Substitutions in a minibinder against ribonuclease P protein

The target is the ribonuclease P protein component of Thermoanaerobacter pseudethanolicus.

Target sequence: MRRKIVKIKKSYEFKKVYSNGKSVANQFVVMYYMENNLGFNRVGYSVSKKIGKSVVRNRVRRLLHESFRLLDIEIKTGFDIIFVARGKIVEADFHTLKNSMRKLIMKTPLYAGNEK

Starting binder sequence: DTEKVLALFEEYIEYLEKGILTKENLLEMAKKVAEIQPKAAKMLMELIEKNSGETANSIFLRFQGLYKFQFDDEEEAAEQ

Modelled complex:
């Protein structure tokens, strides 16, 4: 299953999710989420300079994007979702991060049901 | 500076992972942040007061997101 990705682009949109949204965390990411009124999901990724140099940060952003895009679960529409990278994420490969992201989402109202 | 505050976030999120983060820990964090960046400490204190019905974990994560947004230009996924 291949999901269409709309990215959060404007800084005030990130601020609204941080200010008003809910969050969960695991060893690799903090995920913030908030209902929007758009009828589709938007996704943002935040990778601090503390994570590493530019090349490392770009790899992490790509890893987050691909892991979310290729998730094999159904996700409810109408949410703004932000993934904030944690330091241990540099040690994760695609399979590990995707599995960790799946488990994190299943703990939240974002999870719409099983899909294999 | 921003680097020192970001290091504190990594320290305190470990408390969150271990299930030992408390509102008392957040007040302690605010004191440490005040020595580095008083505006950020004010932000944390306001979040604690304004969100007194939330868990320490929730307040901490809200602070982390807002801090990075306001004080760390490199945390956004959108390419400029």

All structures and binding outcomes here are computed predictions, not measurements.

Design 1. Is the binder with lysine 68 to isoleucine, alanine 78 to glutamate and glutamate 79 to glutamine predicted to be better, worse or tied? Result: About tied, so the start remains the running best. All three sit in helix 4. Gln79 gains a hydrogen bond to target Arg61 and the pose shifts, but position 68 still only grazes the target and position 78 has no lasting contact.

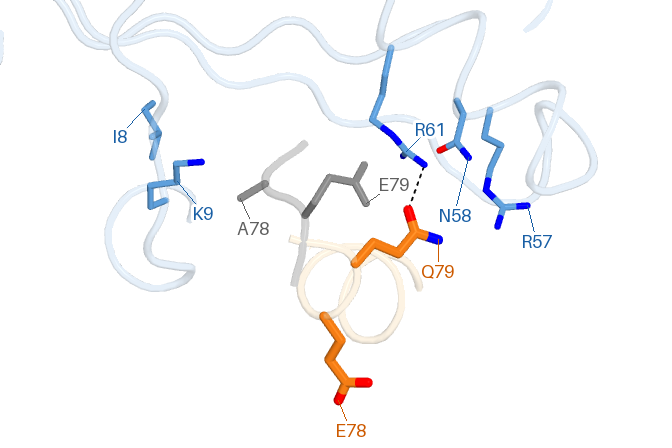
Glutamate 79 to glutamine and alanine 78 to glutamate, with old side chains gray, new ones orange and target residues, including Arg61, blue. Throughout, dashed lines are the polar contacts of just the one model drawn; only those that persist from model to model count as bonds in the text.

Design 2. Is predicted binding weaker or stronger with leucine 44 to phenylalanine, arginine 62 to lysine and phenylalanine 69 to leucine? Result: Neither, and the start stays. In helix 4, Lys62 keeps arginine's hydrogen bonds to the target backbone at Ser19 and Gly21 but loses the one at Tyr18. Leu69 retains target Lys15 while giving up Ser11 and Tyr18. Position 44, in helix 3, stays off the interface.

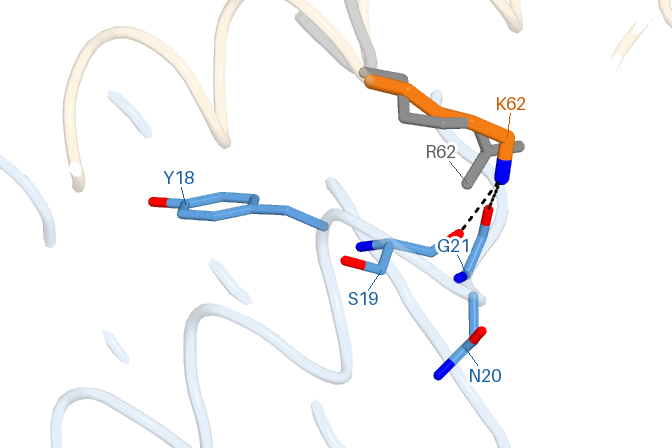
Arginine 62 to lysine, with target Tyr18 through Gly21.

Design 3. Does arginine 62 to phenylalanine undermine what the running best does well? Result: Yes, predicted binding is far worse, and the substitution is dropped. Arg62 donates hydrogen bonds to the backbone of target Tyr18, Ser19 and Gly21, which a phenyl ring cannot do. That loss is a plausible cause, though the variant's placement is too uncertain to assign new contacts.

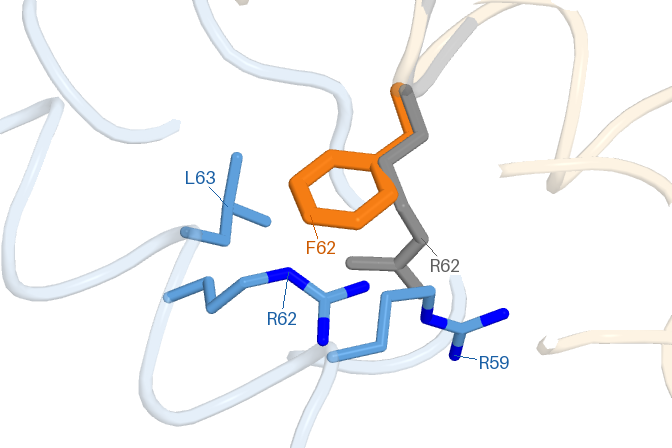
Arginine 62 to phenylalanine, with the old binder laid onto the new pose and target Arg59, Arg62 and Leu63 drawn.

Design 4. Should I expect isoleucine 13 to phenylalanine, glutamine 64 to tyrosine and aspartate 73 to leucine to boost binding? Result: Yes, a large boost is predicted, and this becomes the running best. Phe13, in helix 1, adds target Val30 to the existing Arg86 contact. In helix 4, Gln64 only brushes the target, whereas Tyr64 rests against its Val30, Val84 and Arg86. Position 73 makes no stable contact either way. The two rings probably help by covering the valine patch, though neither is tested alone.

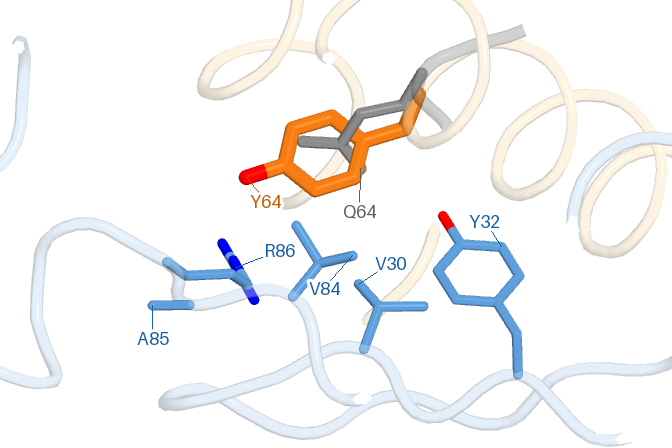
Glutamine 64 to tyrosine, with target Val30, Val84 and Arg86.

Design 5. Which tag fits the prediction for leucine 61 to serine with lysine 68 to tryptophan: better, worse or tie? Result: Worse, so design 4 stays. Leu61, in helix 4, lies against target Ser23, Val24, Ala25 and Val30, and serine exchanges that packing for a hydrogen bond to Ser23. The pose shifts, and position 68 moves from target Val84 and Ala85 to Ser48 and Lys50. From this design alone, either change could be responsible.

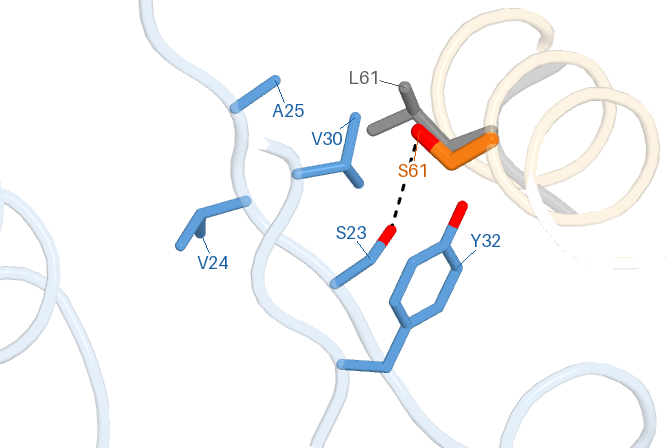
Leucine 61 to serine, with target Ser23, Val24, Ala25 and Val30.

Design 6. Weaker or stronger in prediction: the binder with only lysine 68 to tryptophan? Result: Neither, and design 4 stays. Trp68 again trades packing with target Val84 and a hydrogen bond to the Ala85 backbone for contact with Ser48 and Lys50. Since this trade is about even, the decline in design 5 probably comes from losing the nonpolar bulk of Leu61.

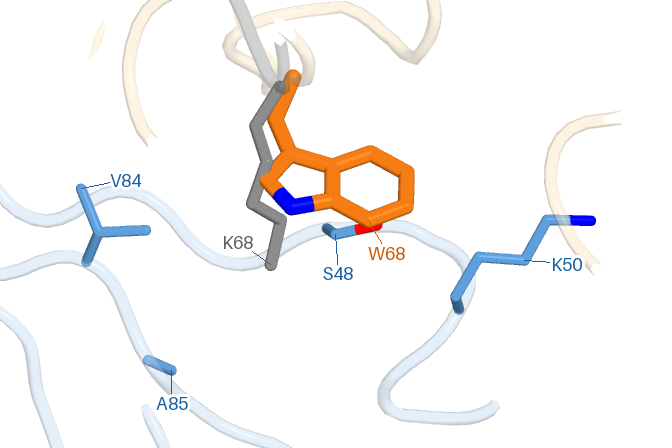
Lysine 68 to tryptophan, with target Ser48, Lys50, Val84 and Ala85.

Design 7. Do glutamate 10 to aspartate, phenylalanine 69 to leucine and alanine 77 to glutamate undermine the running best? Result: No, the variant is predicted to keep pace, though it is not carried forward. In a shifted pose, position 10 of helix 1 switches its salt bridge from target Arg86 to Lys50, and position 77 loses target Phe14. Leu69 reaches the same target helix residues as phenylalanine, suggesting that a ring is dispensable there.

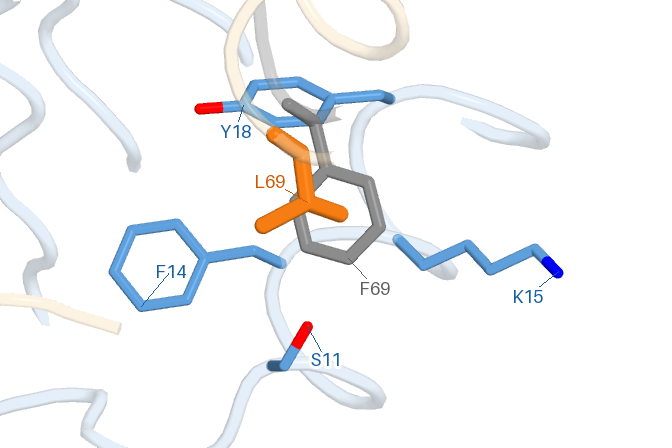
Phenylalanine 69 to leucine, with target Ser11, Phe14, Lys15 and Tyr18.

Design 8. Should I expect glycine 65 to serine to boost binding? Result: No, expect little change, and design 4 stays. Gly65, in helix 4, hydrogen bonds to target Tyr32 through its backbone. Serine also bonds to Tyr32 and nestles against it and Tyr18. The pose shifts, so a small side chain seems to be accommodated without net benefit.

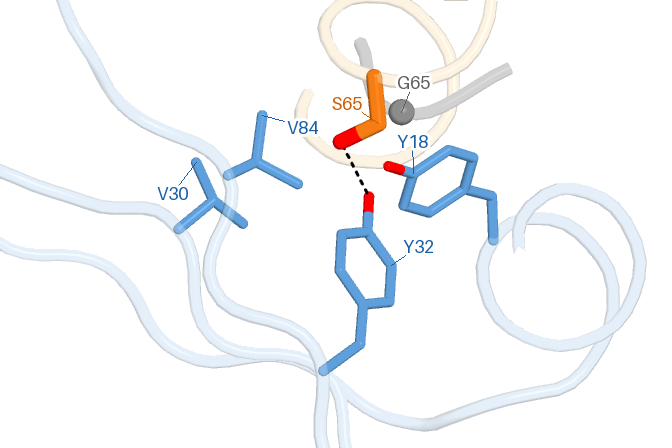
Glycine 65 to serine, with target Tyr18 and Tyr32.

Design 9. Better, worse or tie: what is predicted for methionine 45 to glutamate with arginine 62 to lysine? Result: A tie, leaving design 4 in place. Position 45, in helix 3, has no lasting target contact. Lys62 keeps the bond to the target's Ser19 backbone but loses those at Tyr18 and Gly21. A long, positive hydrogen bond donor may matter more than the full network.

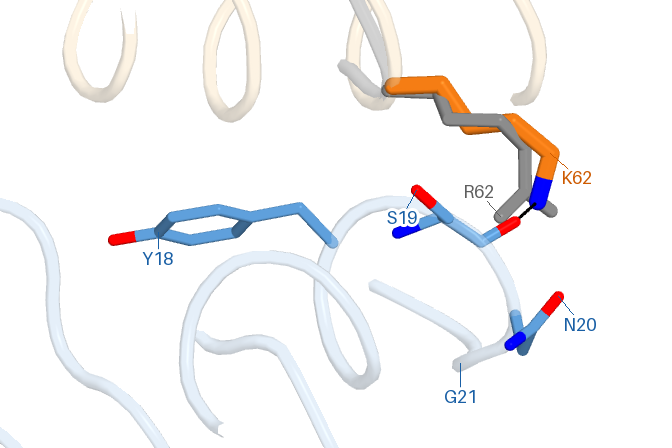
Arginine 62 to lysine, with target Tyr18, Ser19, Asn20 and Gly21.

Design 10. Is modelled binding weaker or stronger with lysine 68 to tryptophan and phenylalanine 69 to leucine? Result: Stronger, and both join the running best. Trp68 leaves target Val84 and Ala85 for Ser48 and Lys50, while Leu69 keeps Phe14, Lys15 and Tyr18 but releases Ser11. The pose shifts, and binder Tyr64 bonds to the target's Ala85 backbone. Each substitution appears in earlier ties, so these neighbours may cooperate, although the contacts do not show how.

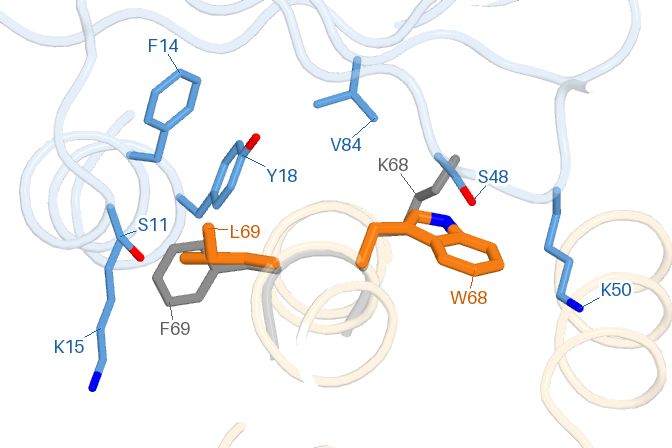
Lysine 68 to tryptophan and phenylalanine 69 to leucine, with target Lys15, Tyr18, Ser48 and Lys50.

Design 11. Does leucine 66 to glutamine undermine the running best? Result: Yes, predicted binding slips slightly, so design 10 stays. Leu66, in helix 4, leans on target Lys15 and Tyr18. Glutamine keeps Tyr18, loses Lys15 and hydrogen bonds to Ser19, while binder Arg62 loses its packing against target Ser19 and Asn20. The new bond may not repay the cost of taking a polar amide out of water.

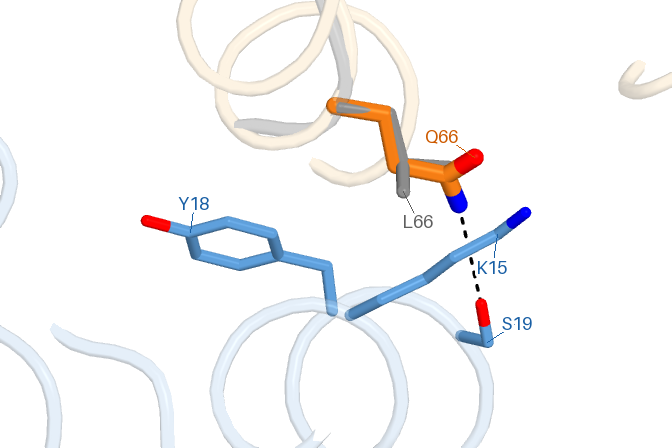
Leucine 66 to glutamine, with target Lys15, Tyr18 and Ser19.

Design 12. Should I expect leucine 66 to isoleucine and glutamate 75 to aspartate to boost binding? Result: No, expect about the same, and neither is kept. Ile66 holds target Tyr18 but loses Lys15, and position 75 goes from skimming target Lys49 to touching Ser11. Since glutamine also loses Lys15, nonpolar character at position 66 may count for more than that particular contact.

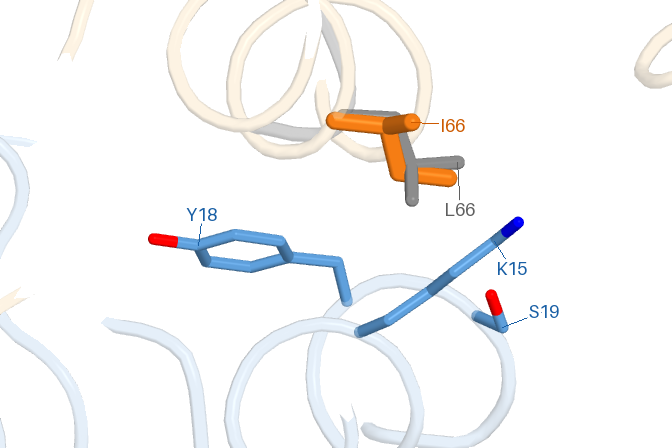
Leucine 66 to isoleucine, with target Lys15, Tyr18 and Ser19.

Design 13. Is the variant with leucine 61 to serine, arginine 62 to lysine and leucine 66 to isoleucine predicted to be better, worse or tied? Result: Worse, so design 10 stays. Ser61 bonds to target Ser23 but loses the packing against Ser23, Ala25 and Val30. Lys62 drops the bond to the target's Tyr18 backbone, and Ile66 loses Lys15. Both of those substitutions appear in ties, making Ser61 the likeliest cause, though small losses could add up.

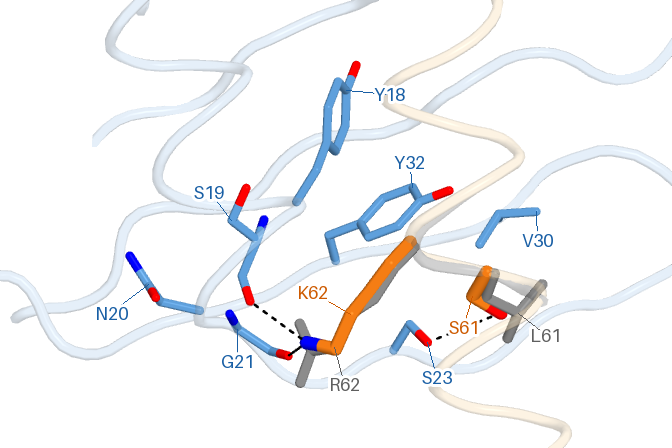
Leucine 61 to serine and arginine 62 to lysine, with target Tyr18, Ser19, Ser23 and Val30.

Design 14. Weaker or stronger in prediction: the binder with leucine 6 to glutamate and glycine 65 to proline? Result: Slightly weaker, and design 10 stays. Glu6, in helix 1, settles against target Lys50, which leucine hardly reaches. Pro65 touches target Tyr18, Tyr32 and Val84 but loses the backbone hydrogen bond to Tyr32. Proline tends to strain helices, which may outweigh the added contact.

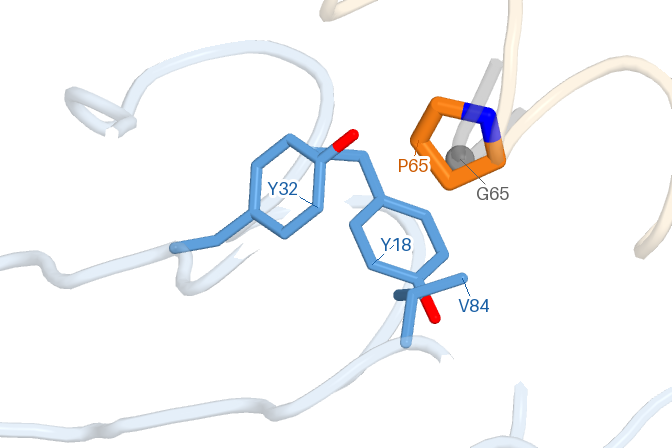
Glycine 65 to proline, with target Tyr18, Tyr32 and Val84.

Design 15. Do arginine 62 to asparagine, tyrosine 64 to phenylalanine and aspartate 72 to glutamine undermine the running best? Result: Yes, a large decline is predicted, and none is kept. Short, neutral Asn62 retains a hydrogen bond only to target Ser19. Phe64 loses target Arg86 and the bond to Ala85. Gln72 gives up aspartate's bonds to target Ser48 and the Lys49 backbone. Polar contacts thin out along helix 4, so no single substitution can be blamed.

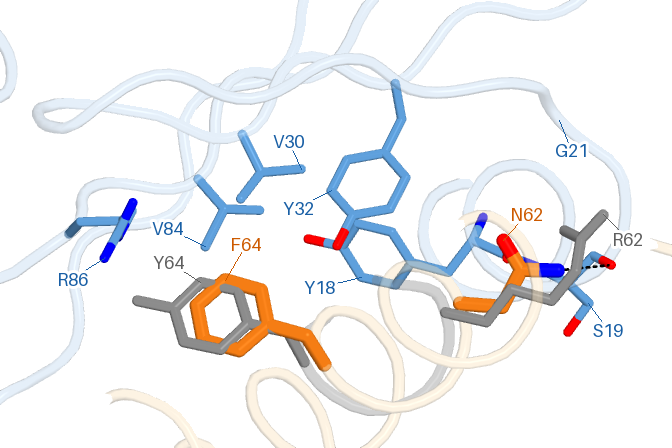
Arginine 62 to asparagine and tyrosine 64 to phenylalanine, with target Tyr18, Ser19, Val84 and Arg86.

Design 16. Should I expect glutamate 17 to tyrosine and tyrosine 64 to phenylalanine to boost binding? Result: No, expect a decline, leaving design 10 in place. Tyr17, in helix 1, replaces a salt bridge to target Arg86 with hydrogen bonds to Arg86 and the backbone of Asn26 and Gln27. Phe64 keeps its packing but lacks the hydroxyl that bonds to target Ala85. The lost charge pair, the lost hydroxyl or both may account for this.

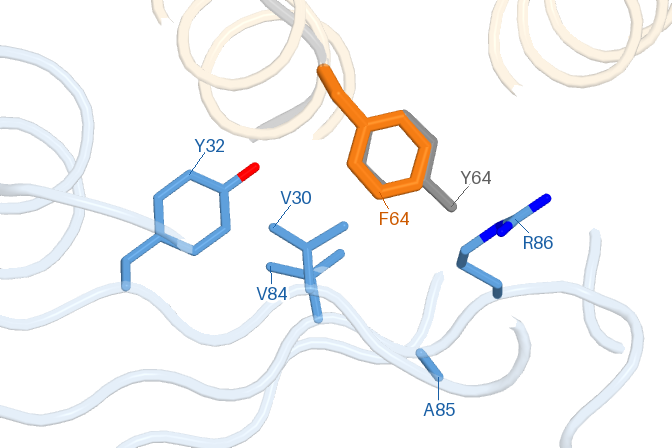
Tyrosine 64 to phenylalanine, with target Val30, Val84, Ala85 and Arg86.

Design 17. Which tag fits the prediction for leucine 6 to isoleucine, phenylalanine 13 to tyrosine and leucine 69 to tyrosine: better, worse or tie? Result: Far worse, so design 10 stays. Ile6 meets target Lys50 more fully, and Tyr13 keeps Val30 and Arg86. Tyr69 exchanges target Phe14 for Ser11 and Tyr12. The contacts do not explain so large a fall, though burying either new hydroxyl could be costly.

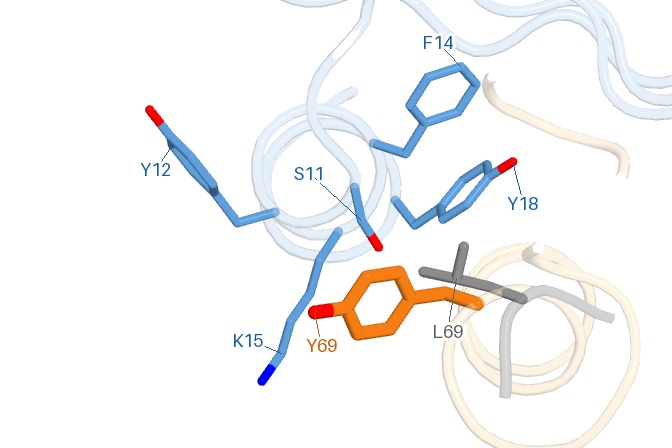
Leucine 69 to tyrosine, with target Ser11, Tyr12, Phe14, Lys15 and Tyr18.

Design 18. Is predicted binding weaker or stronger with leucine 6 to glutamate alone? Result: Stronger, and it becomes the running best. Where leucine only grazes target Lys50, Glu6 lies against it and forms a salt bridge, and binder Tyr64 gains a hydrogen bond to the same lysine. Charge pairing probably drives the gain. This also points to Pro65 as the liability in design 14, where Glu6 forms no such bridge.

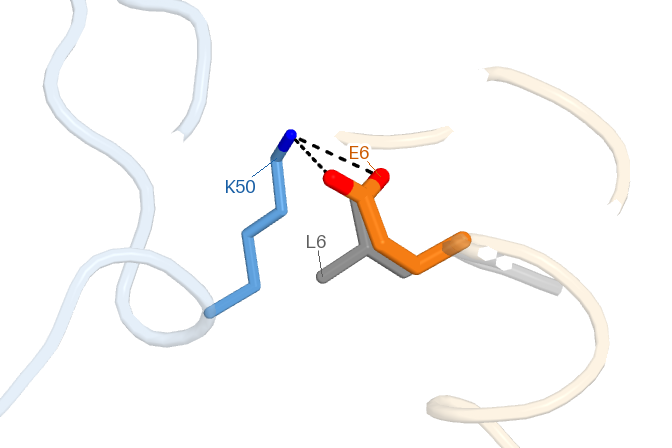
Leucine 6 to glutamate, with target Lys50.

Design 18 is the overall best and is predicted to bind far better than the start. It carries Glu6, Phe13, Tyr64, Trp68, Leu69 and Leu73 as its substitutions.

Final binder sequence: DTEKVEALFEEYFEYLEKGILTKENLLEMAKKVAEIQPKAAKMLMELIEKNSGETANSIFLRFYGLYWLQFDLEEEAAEQ

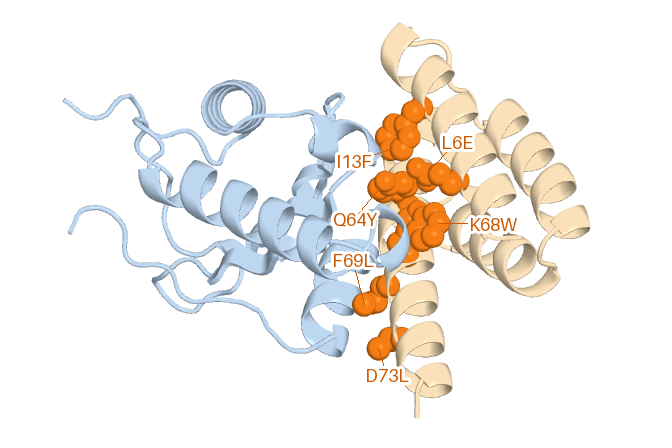
The whole final complex, with the target pale blue, the binder pale orange and side chains that differ from the start as orange spheres.

The predictions favor a binder whose helix 4 carries most of the interface, supported by helix 1. They favor nonpolar Leu61 against the target's strands, and Phe13 and Tyr64 together over target Val30 and Arg86. Position 62 suits a long, positive donor, arginine or lysine, facing the target backbone around Ser19. Glycine or serine fits at 65, leucine or isoleucine at 66, and Trp68 helps when paired with Leu69. Around this core, acidic side chains match the basic target: Glu6 pairs with its Lys50, Glu10 and Glu17 with its Arg86, and Asp72 hydrogen bonds at its Ser48 and Lys49.

The predictions disfavor phenylalanine at 62 strongly and glutamine at 66 slightly, and by inference serine at 61 and proline at 65. Asn62, Phe64, Gln72 and tyrosine at 13, 17 or 69 appear only in combinations that fare worse, so they call for caution although their separate effects are unknown.